User: The target is immunity protein 51 of a polymorphic toxin system from Actinomycetes, and the binder is a nanobody. How does the starting design sit on it?

Target: MVTEADFAAFTAVSLVQGSTSNSVIFSPGGSTDRHTLGVFAEAGLEGGGYDWQGAVHALALDRDEDLPNRFRFDSEAGMFCAYGTDLAALHAVAGLVEELIADEALLRASLVKAGEKDLLD

Starting nanobody: QVQLVESGGGLVQAGGSLRLSCGASGTTFNIFYMGWYRQASGKQRELVASIVNNGKTNYADSVKGRFTISRDNAKNTVYLQMNSLKPEDTAVYYCKAFTHEDGPIRSYWGQGTQVTVSS

The two are predicted to dock like this:
């Protein structure tokens, strides 16, 4: 059973608990993700929250087609956000963000797929 | 409605220090994220530093080691201690906050405070 404690190990991503739902958030532009800006620029993107949403969405579909049905996106330009009541799904999403930060080739491939699937703004 | 008011900006010589403050008012909602962004003339607004209510912080590479973000939850106030200032730190500094109660998050911007670092 996934609990809030299971999110503590993530470096860039945080869990925020609300009264009826929880959110996974990530604010791009800091030292943990700065190295990815070149990858977004190759795709003509600024690397904001909407761009991260597209990459995460594409990767989630590749890994588990049902995963995007278990939460909702709520990103904006300055923040990636996924929310819902299913902590296991949110934990999986958090893991995908951390993988994309750590693996530029995976991020590049995911952005290509996001473009093909019309998941980018 | 939430209102964010920045203070502490000004003119300072390179190598000097400033401390910015941002107070939030007008809400009983949990403010789970507060952060500082800056916009230099002719450039896009960029993240400087952020802090989540669990204490986790995030910094832009250009300021890491020189700037420190902190918050006082009792006052709904976030601070940015800026040390070893450089002319390239010159910008309008904006406070941003996110609130979460139920469902979608909401965000708010302050009006900004000018920081000018002379060489």

Advisor: All structures and binding effects here are computed predictions, with no experimental measurements behind them. Numbering is sequential along each chain, not an antibody scheme.

The binder's Phe32, Tyr33, Val52 and Phe98 cover a hydrophobic patch formed by target Val16, Ile25 and Met79. CDR2 hydrogen-bonds to the target's backbone, while CDR3 reaches target Ser19, Ser21, Ser23, Asp74 and Glu76. In the framework, Asp61 forms a salt bridge with target Arg34. This design is our first baseline, the best so far against which a mutant is compared.

User: How does N58D alter recognition of the target?

Advisor: Predicted recognition improves, and N58D joins the baseline. In CDR2, Asn58 hydrogen-bonds to the backbone of target Ser27. Asp58 instead rests against target Gly30 and bonds to Ser31, including its backbone, and Thr32. These hydrogen-bond donors probably suit a carboxylate well enough to offset the nearby negative charge of target Asp33.

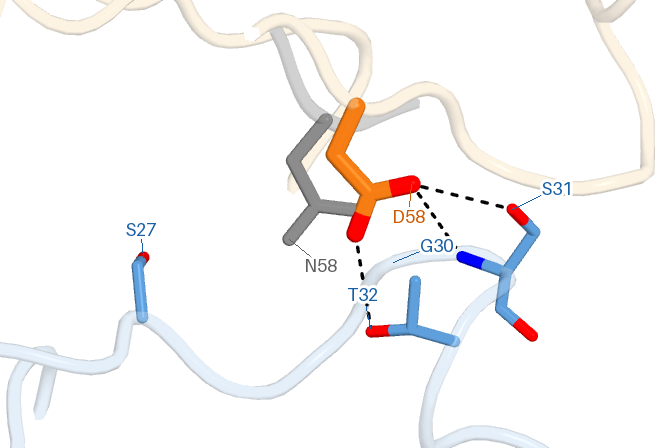
N58D, with the old side chain gray, the new one orange, and target Ser27, Gly30, Ser31 and Thr32 blue. Only one of the repeated predictions is pictured each time, with dashes for its possible hydrogen bonds; some don't hold up in repeat predictions, and the text doesn't count them.

User: Should P104L be avoided?

Advisor: Yes, predicted binding drops sharply. Either residue at this CDR3 position only grazes target Asp74 and Tyr83, but with leucine the neighbouring Asp102 and Gly103 lose hydrogen bonds to the target's Ser19 to Ser21 loop. Leucine may therefore act by disturbing the shape of CDR3.

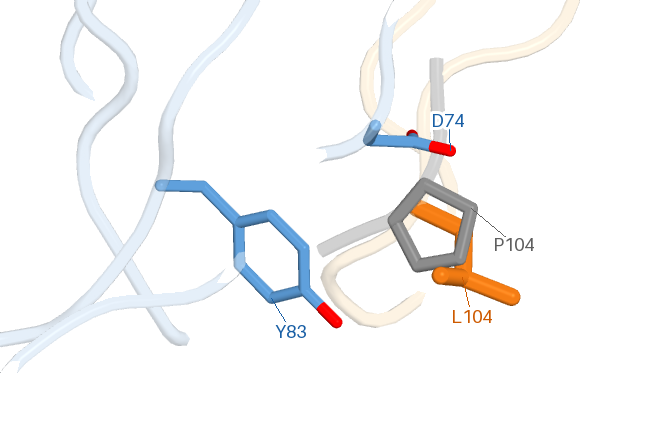
P104L beside target Asp74 and Tyr83.

User: Is the F32E mutant worse at binding than the baseline?

Advisor: Yes, it is predicted to be worse. Phe32 in CDR1 lies against target Val16, Ile25 and Met79, whereas glutamate keeps only Val16. Binder Tyr33 and Phe98 pick up contact with target Ile25, but a charged group seems a poor replacement for a ring on this greasy surface.

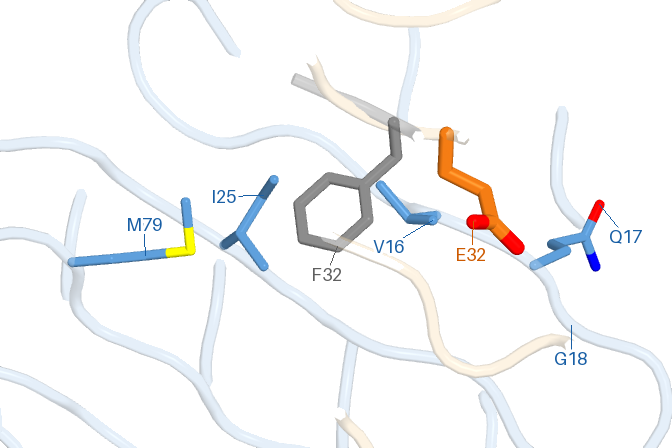
F32E with target Val16, Ile25 and Met79.

User: Does Y33R lose or gain affinity?

Advisor: It loses a great deal of predicted affinity. In the baseline, Tyr33 of CDR1 touches target Met79 and Ser27 and hydrogen-bonds to the serine. The mutant cannot be placed reliably, so it is only an inference that arginine's charge is unwelcome beside the hydrophobic patch.

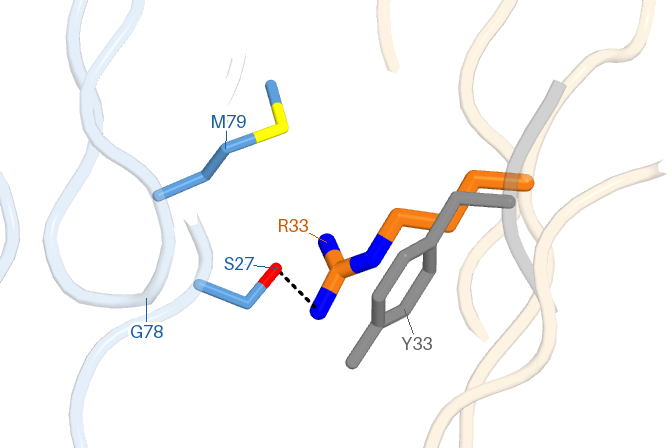
Y33R with target Ser27, Gly78 and Met79.

User: What does D102H do to recognition?

Advisor: Modelled recognition becomes far worse. Asp102 in CDR3 hydrogen-bonds to both the side chains and backbone of target Ser19 and Thr20. The histidine mutant has no dependable binding arrangement to inspect, but a bulky ring probably cannot gather those donors as a compact carboxylate does.

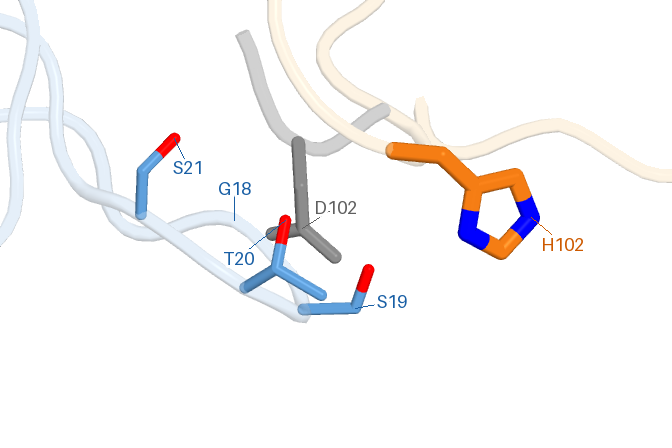
D102H beside target Gly18, Ser19, Thr20 and Ser21.

User: Is D102Q a mutation to avoid?

Advisor: Yes, binding is expected to fall steeply, and again no trustworthy complex emerges. Glutamine can form hydrogen bonds, but it is neutral and longer than aspartate. Either difference could spoil the fit to target Ser19 and Thr20.

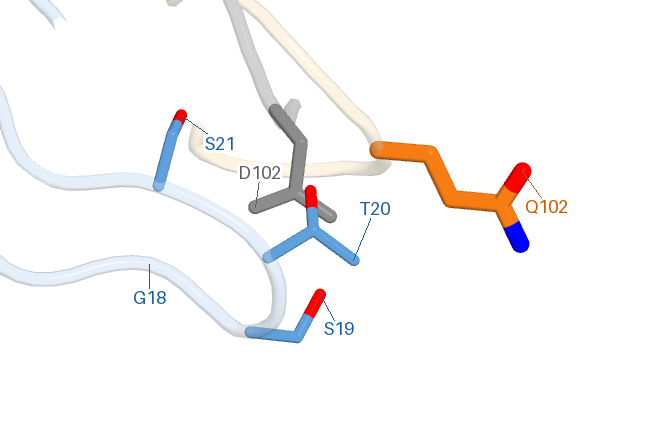
D102Q beside target Gly18, Ser19, Thr20 and Ser21.

User: Does G103D bind less well than the baseline?

Advisor: Yes, predicted binding is weaker. The backbone of Gly103 in CDR3 bonds to target Ser21. Aspartate trades that for contact with target Tyr83, and binder Asp102 loses its bonds to the target's backbone. Glycine's flexibility may be what lets this turn fit.

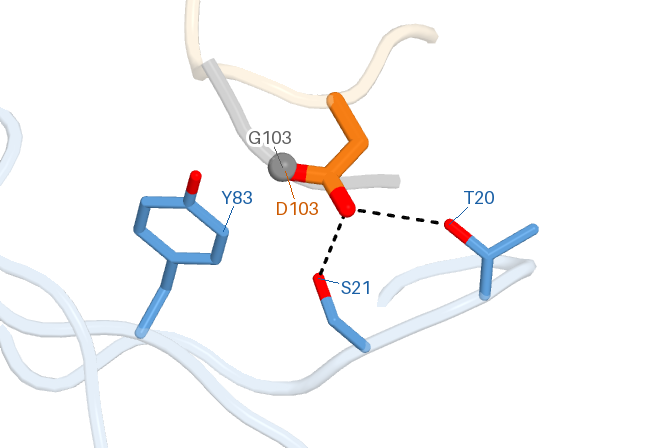
G103D with target Thr20, Ser21 and Tyr83.

User: Does affinity rise or fall with Y59L?

Advisor: Computed affinity falls. Tyr59 in CDR2 pairs backbone to backbone with target Ser31, which leucine hardly reaches, and binder Asp58 loses its bond to target Thr32. The tyrosine side chain may help position this stretch of the binder, even though its backbone makes the contact.

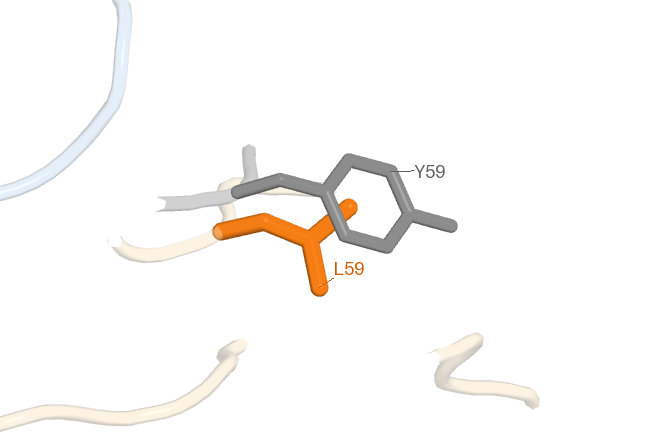
Y59L, with no target residue near enough to draw.

User: How does D102N change recognition?

Advisor: Recognition is predicted to worsen greatly. Asparagine merely brushes target Ser19, giving up aspartate's bonds to Ser19 and Thr20, and some distant contacts go too. Since the two side chains are nearly the same size, the negative charge probably matters, which also fits the histidine and glutamine results.

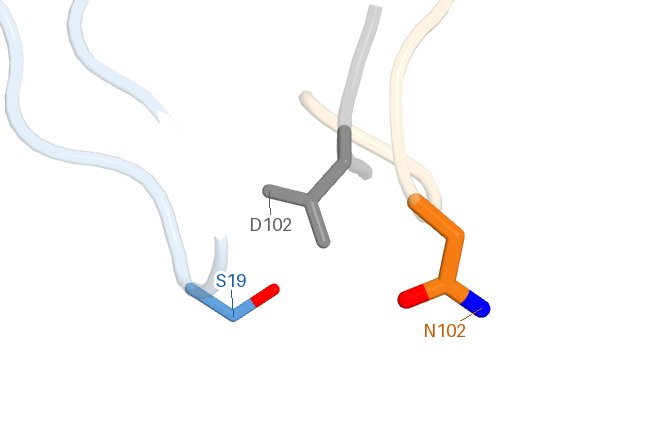
D102N near target Ser19, with the old binder laid onto the new pose.

User: Should F32L be avoided?

Advisor: Yes, modelled binding drops heavily. Leucine keeps target Val16 but loses Ile25 and Met79, and binder Asp58 loses contacts with target Gly30 and Ser31. Hydrophobic character alone seems insufficient without the ring's breadth.

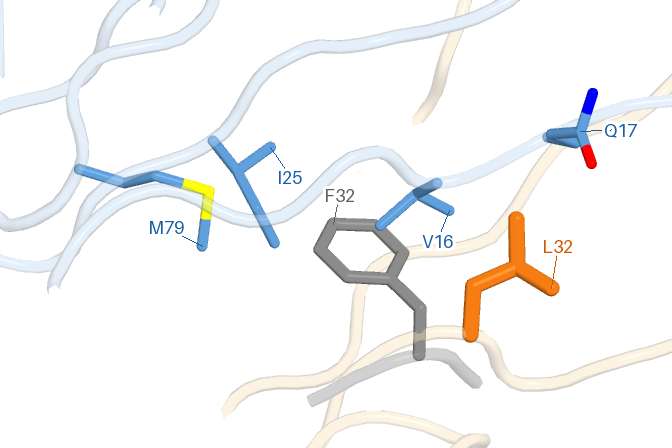
F32L with target Val16, Ile25 and Met79.

User: Is D58K a weaker binder than the baseline?

Advisor: Yes, far weaker in the prediction, with no reliable placement on the target. Lysine is long and positive and cannot accept hydrogen bonds, so it presumably cannot reproduce aspartate's fit against target Gly30, Ser31 and Thr32.

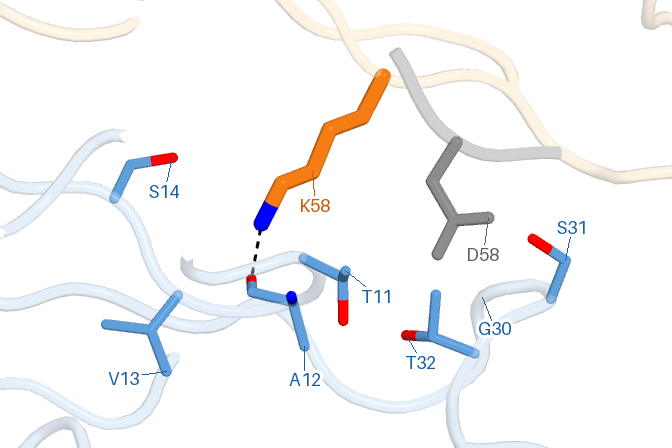
D58K with target Thr11 to Ser14 and Gly30 to Thr32.

User: Does F32M gain or lose affinity?

Advisor: It loses predicted affinity, though less severely than F32L. Like glutamate and leucine, methionine retains only target Val16. All of these results suggest that phenylalanine's broad, flat shape is what spans the patch to target Ile25 and Met79.

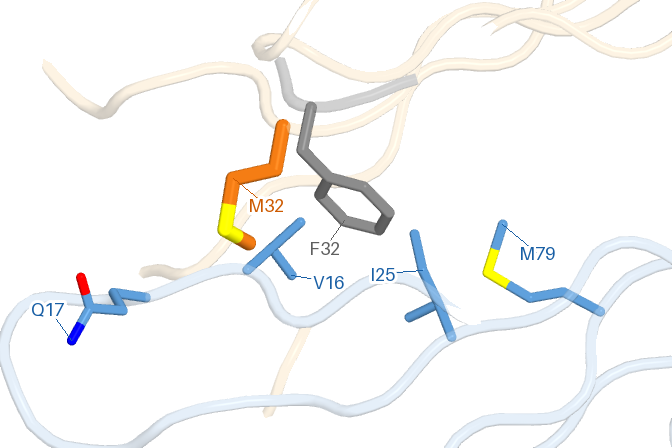
F32M with target Val16, Ile25 and Met79.

User: How does F98Y affect recognition?

Advisor: Predicted recognition improves, so F98Y joins N58D in the baseline. At this CDR3 position, both rings lie against target Glu76 and Met79. The added hydroxyl may suit the nearby carboxylate, but this comparison shows no change in contacts to explain the gain.

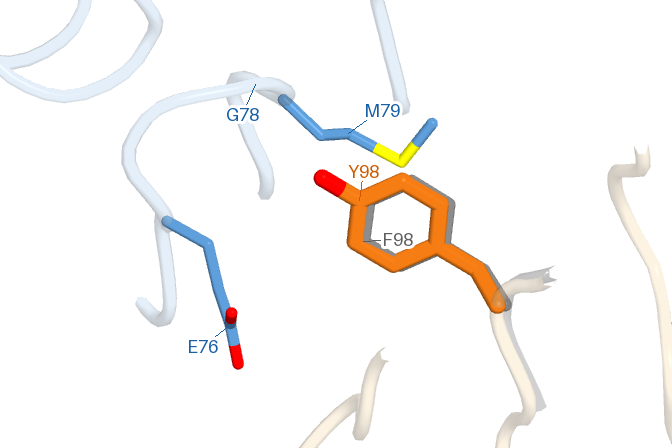
F98Y with target Glu76, Gly78 and Met79.

User: Should N54D be avoided?

Advisor: No, it boosts predicted binding and is carried forward too. Both residues hydrogen-bond from CDR2 to target Ser14, and a charged acceptor may strengthen that bond. The gain comes despite binder Leu47 leaving target Gly29 and binder Lys56 losing its bond to target Val13.

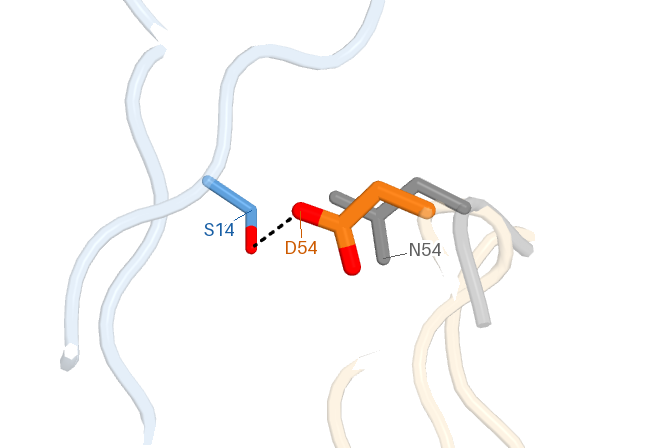
N54D beside target Ser14.

User: Is P104H worse at binding than this baseline?

Advisor: No, they are predicted to be comparable, and proline stays. Histidine, like proline, only skims target Asp74, while binder His100 gains packing against target Ser23. Proline is thus apparently not essential, and the leucine penalty probably reflects something about leucine itself.

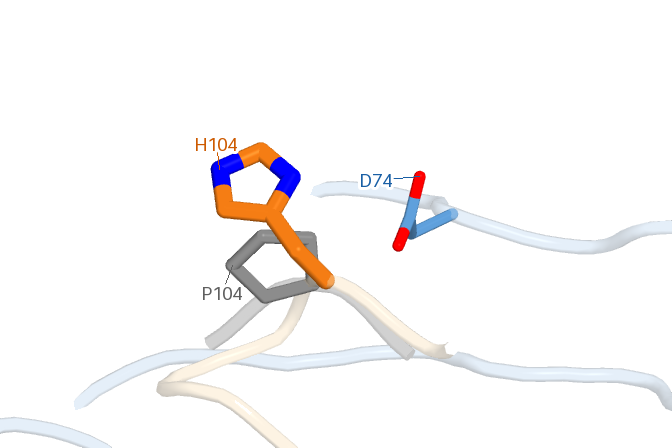
P104H beside target Asp74.

User: Does Y33L lose or gain affinity?

Advisor: It loses affinity in the model. Leucine preserves the contact with target Met79. Elsewhere, binder Lys56 loses its bond to target Phe10, while binder Lys96 gains a salt bridge with target Glu76. These mixed changes do not clearly explain the loss.

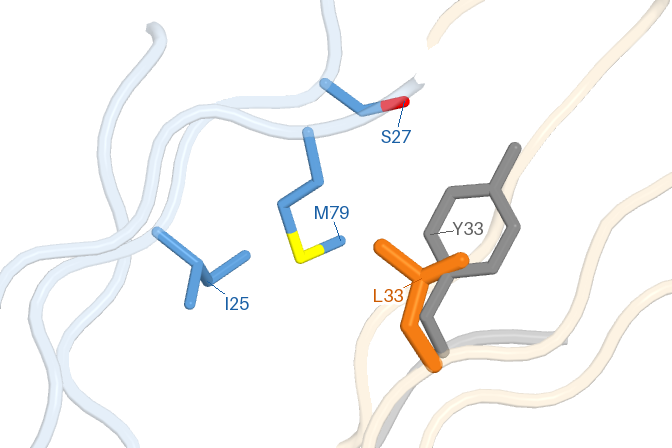
Y33L with target Ile25, Ser27 and Met79.

User: How does D58R alter recognition?

Advisor: Computed recognition is much worse. Arginine forms a salt bridge with target Asp33, bonds to Ser27 and Thr32, and touches Ala12 and Phe26, but it gives up aspartate's hold on target Gly30 and Ser31. Together with D58K, this suggests that fitting that loop matters more than complementing a nearby charge.

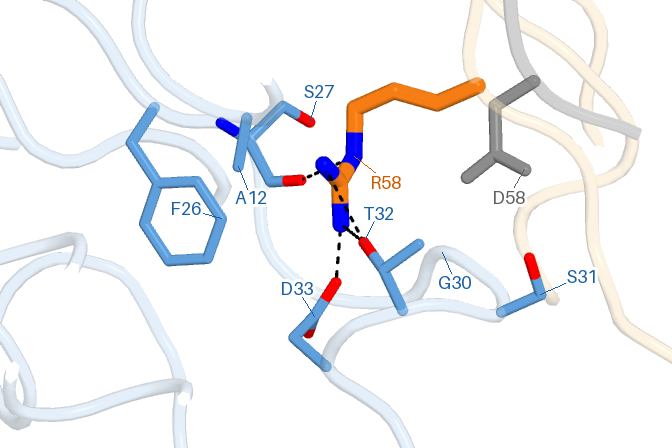
D58R with target Ala12, Phe26, Ser27 and Gly30 to Asp33.

User: Is D54T one to avoid?

Advisor: Yes, predicted binding falls sharply. Asp54 bonds to target Ser14, whereas threonine makes no lasting target contact. Its short, branched side chain probably lacks the reach that aspartate and asparagine share.

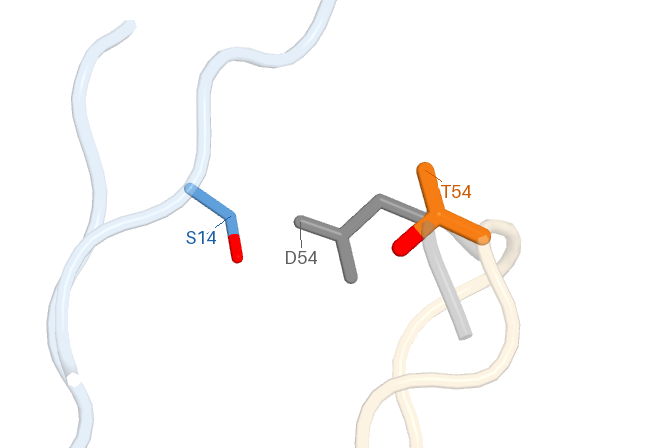
D54T beside target Ser14.

User: Which design is best overall?

Advisor: The one carrying N54D, N58D and F98Y. It is predicted to bind far better than the start, with a confidently modelled interface in which Tyr98 also hydrogen-bonds to target Glu76.

Final nanobody: QVQLVESGGGLVQAGGSLRLSCGASGTTFNIFYMGWYRQASGKQRELVASIVNDGKTDYADSVKGRFTISRDNAKNTVYLQMNSLKPEDTAVYYCKAYTHEDGPIRSYWGQGTQVTVSS

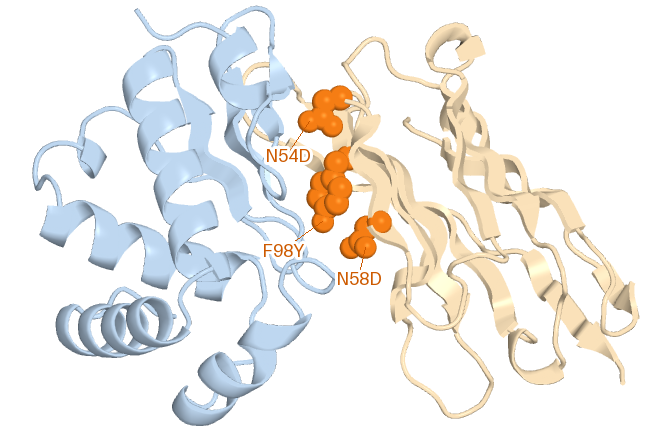
The whole final complex, with the target pale blue, the binder pale orange and the side chains that differ from the start as orange spheres.

User: What does this target want from a binder?

Advisor: The predictions favor aromatic rings over the hydrophobic patch: Phe32 across target Val16, Ile25 and Met79, Tyr33 on Met79, and Tyr98 against Met79 and Glu76. Around that patch they favor short acidic side chains facing hydroxyl and backbone donors, with Asp54 at target Ser14, Asp58 at target Ser31, and Asp102 at target Ser19 and Thr20. The binder's Tyr59 and Gly103 are worth keeping, probably for the backbone shape they support.

On the binder, the predictions argue against giving up the rings at 32 and 33, placing a long positive side chain at 58, removing the negative charge at 102, or using threonine at 54. Position 104 accepts histidine but not leucine, so even a residue with little target contact needs care.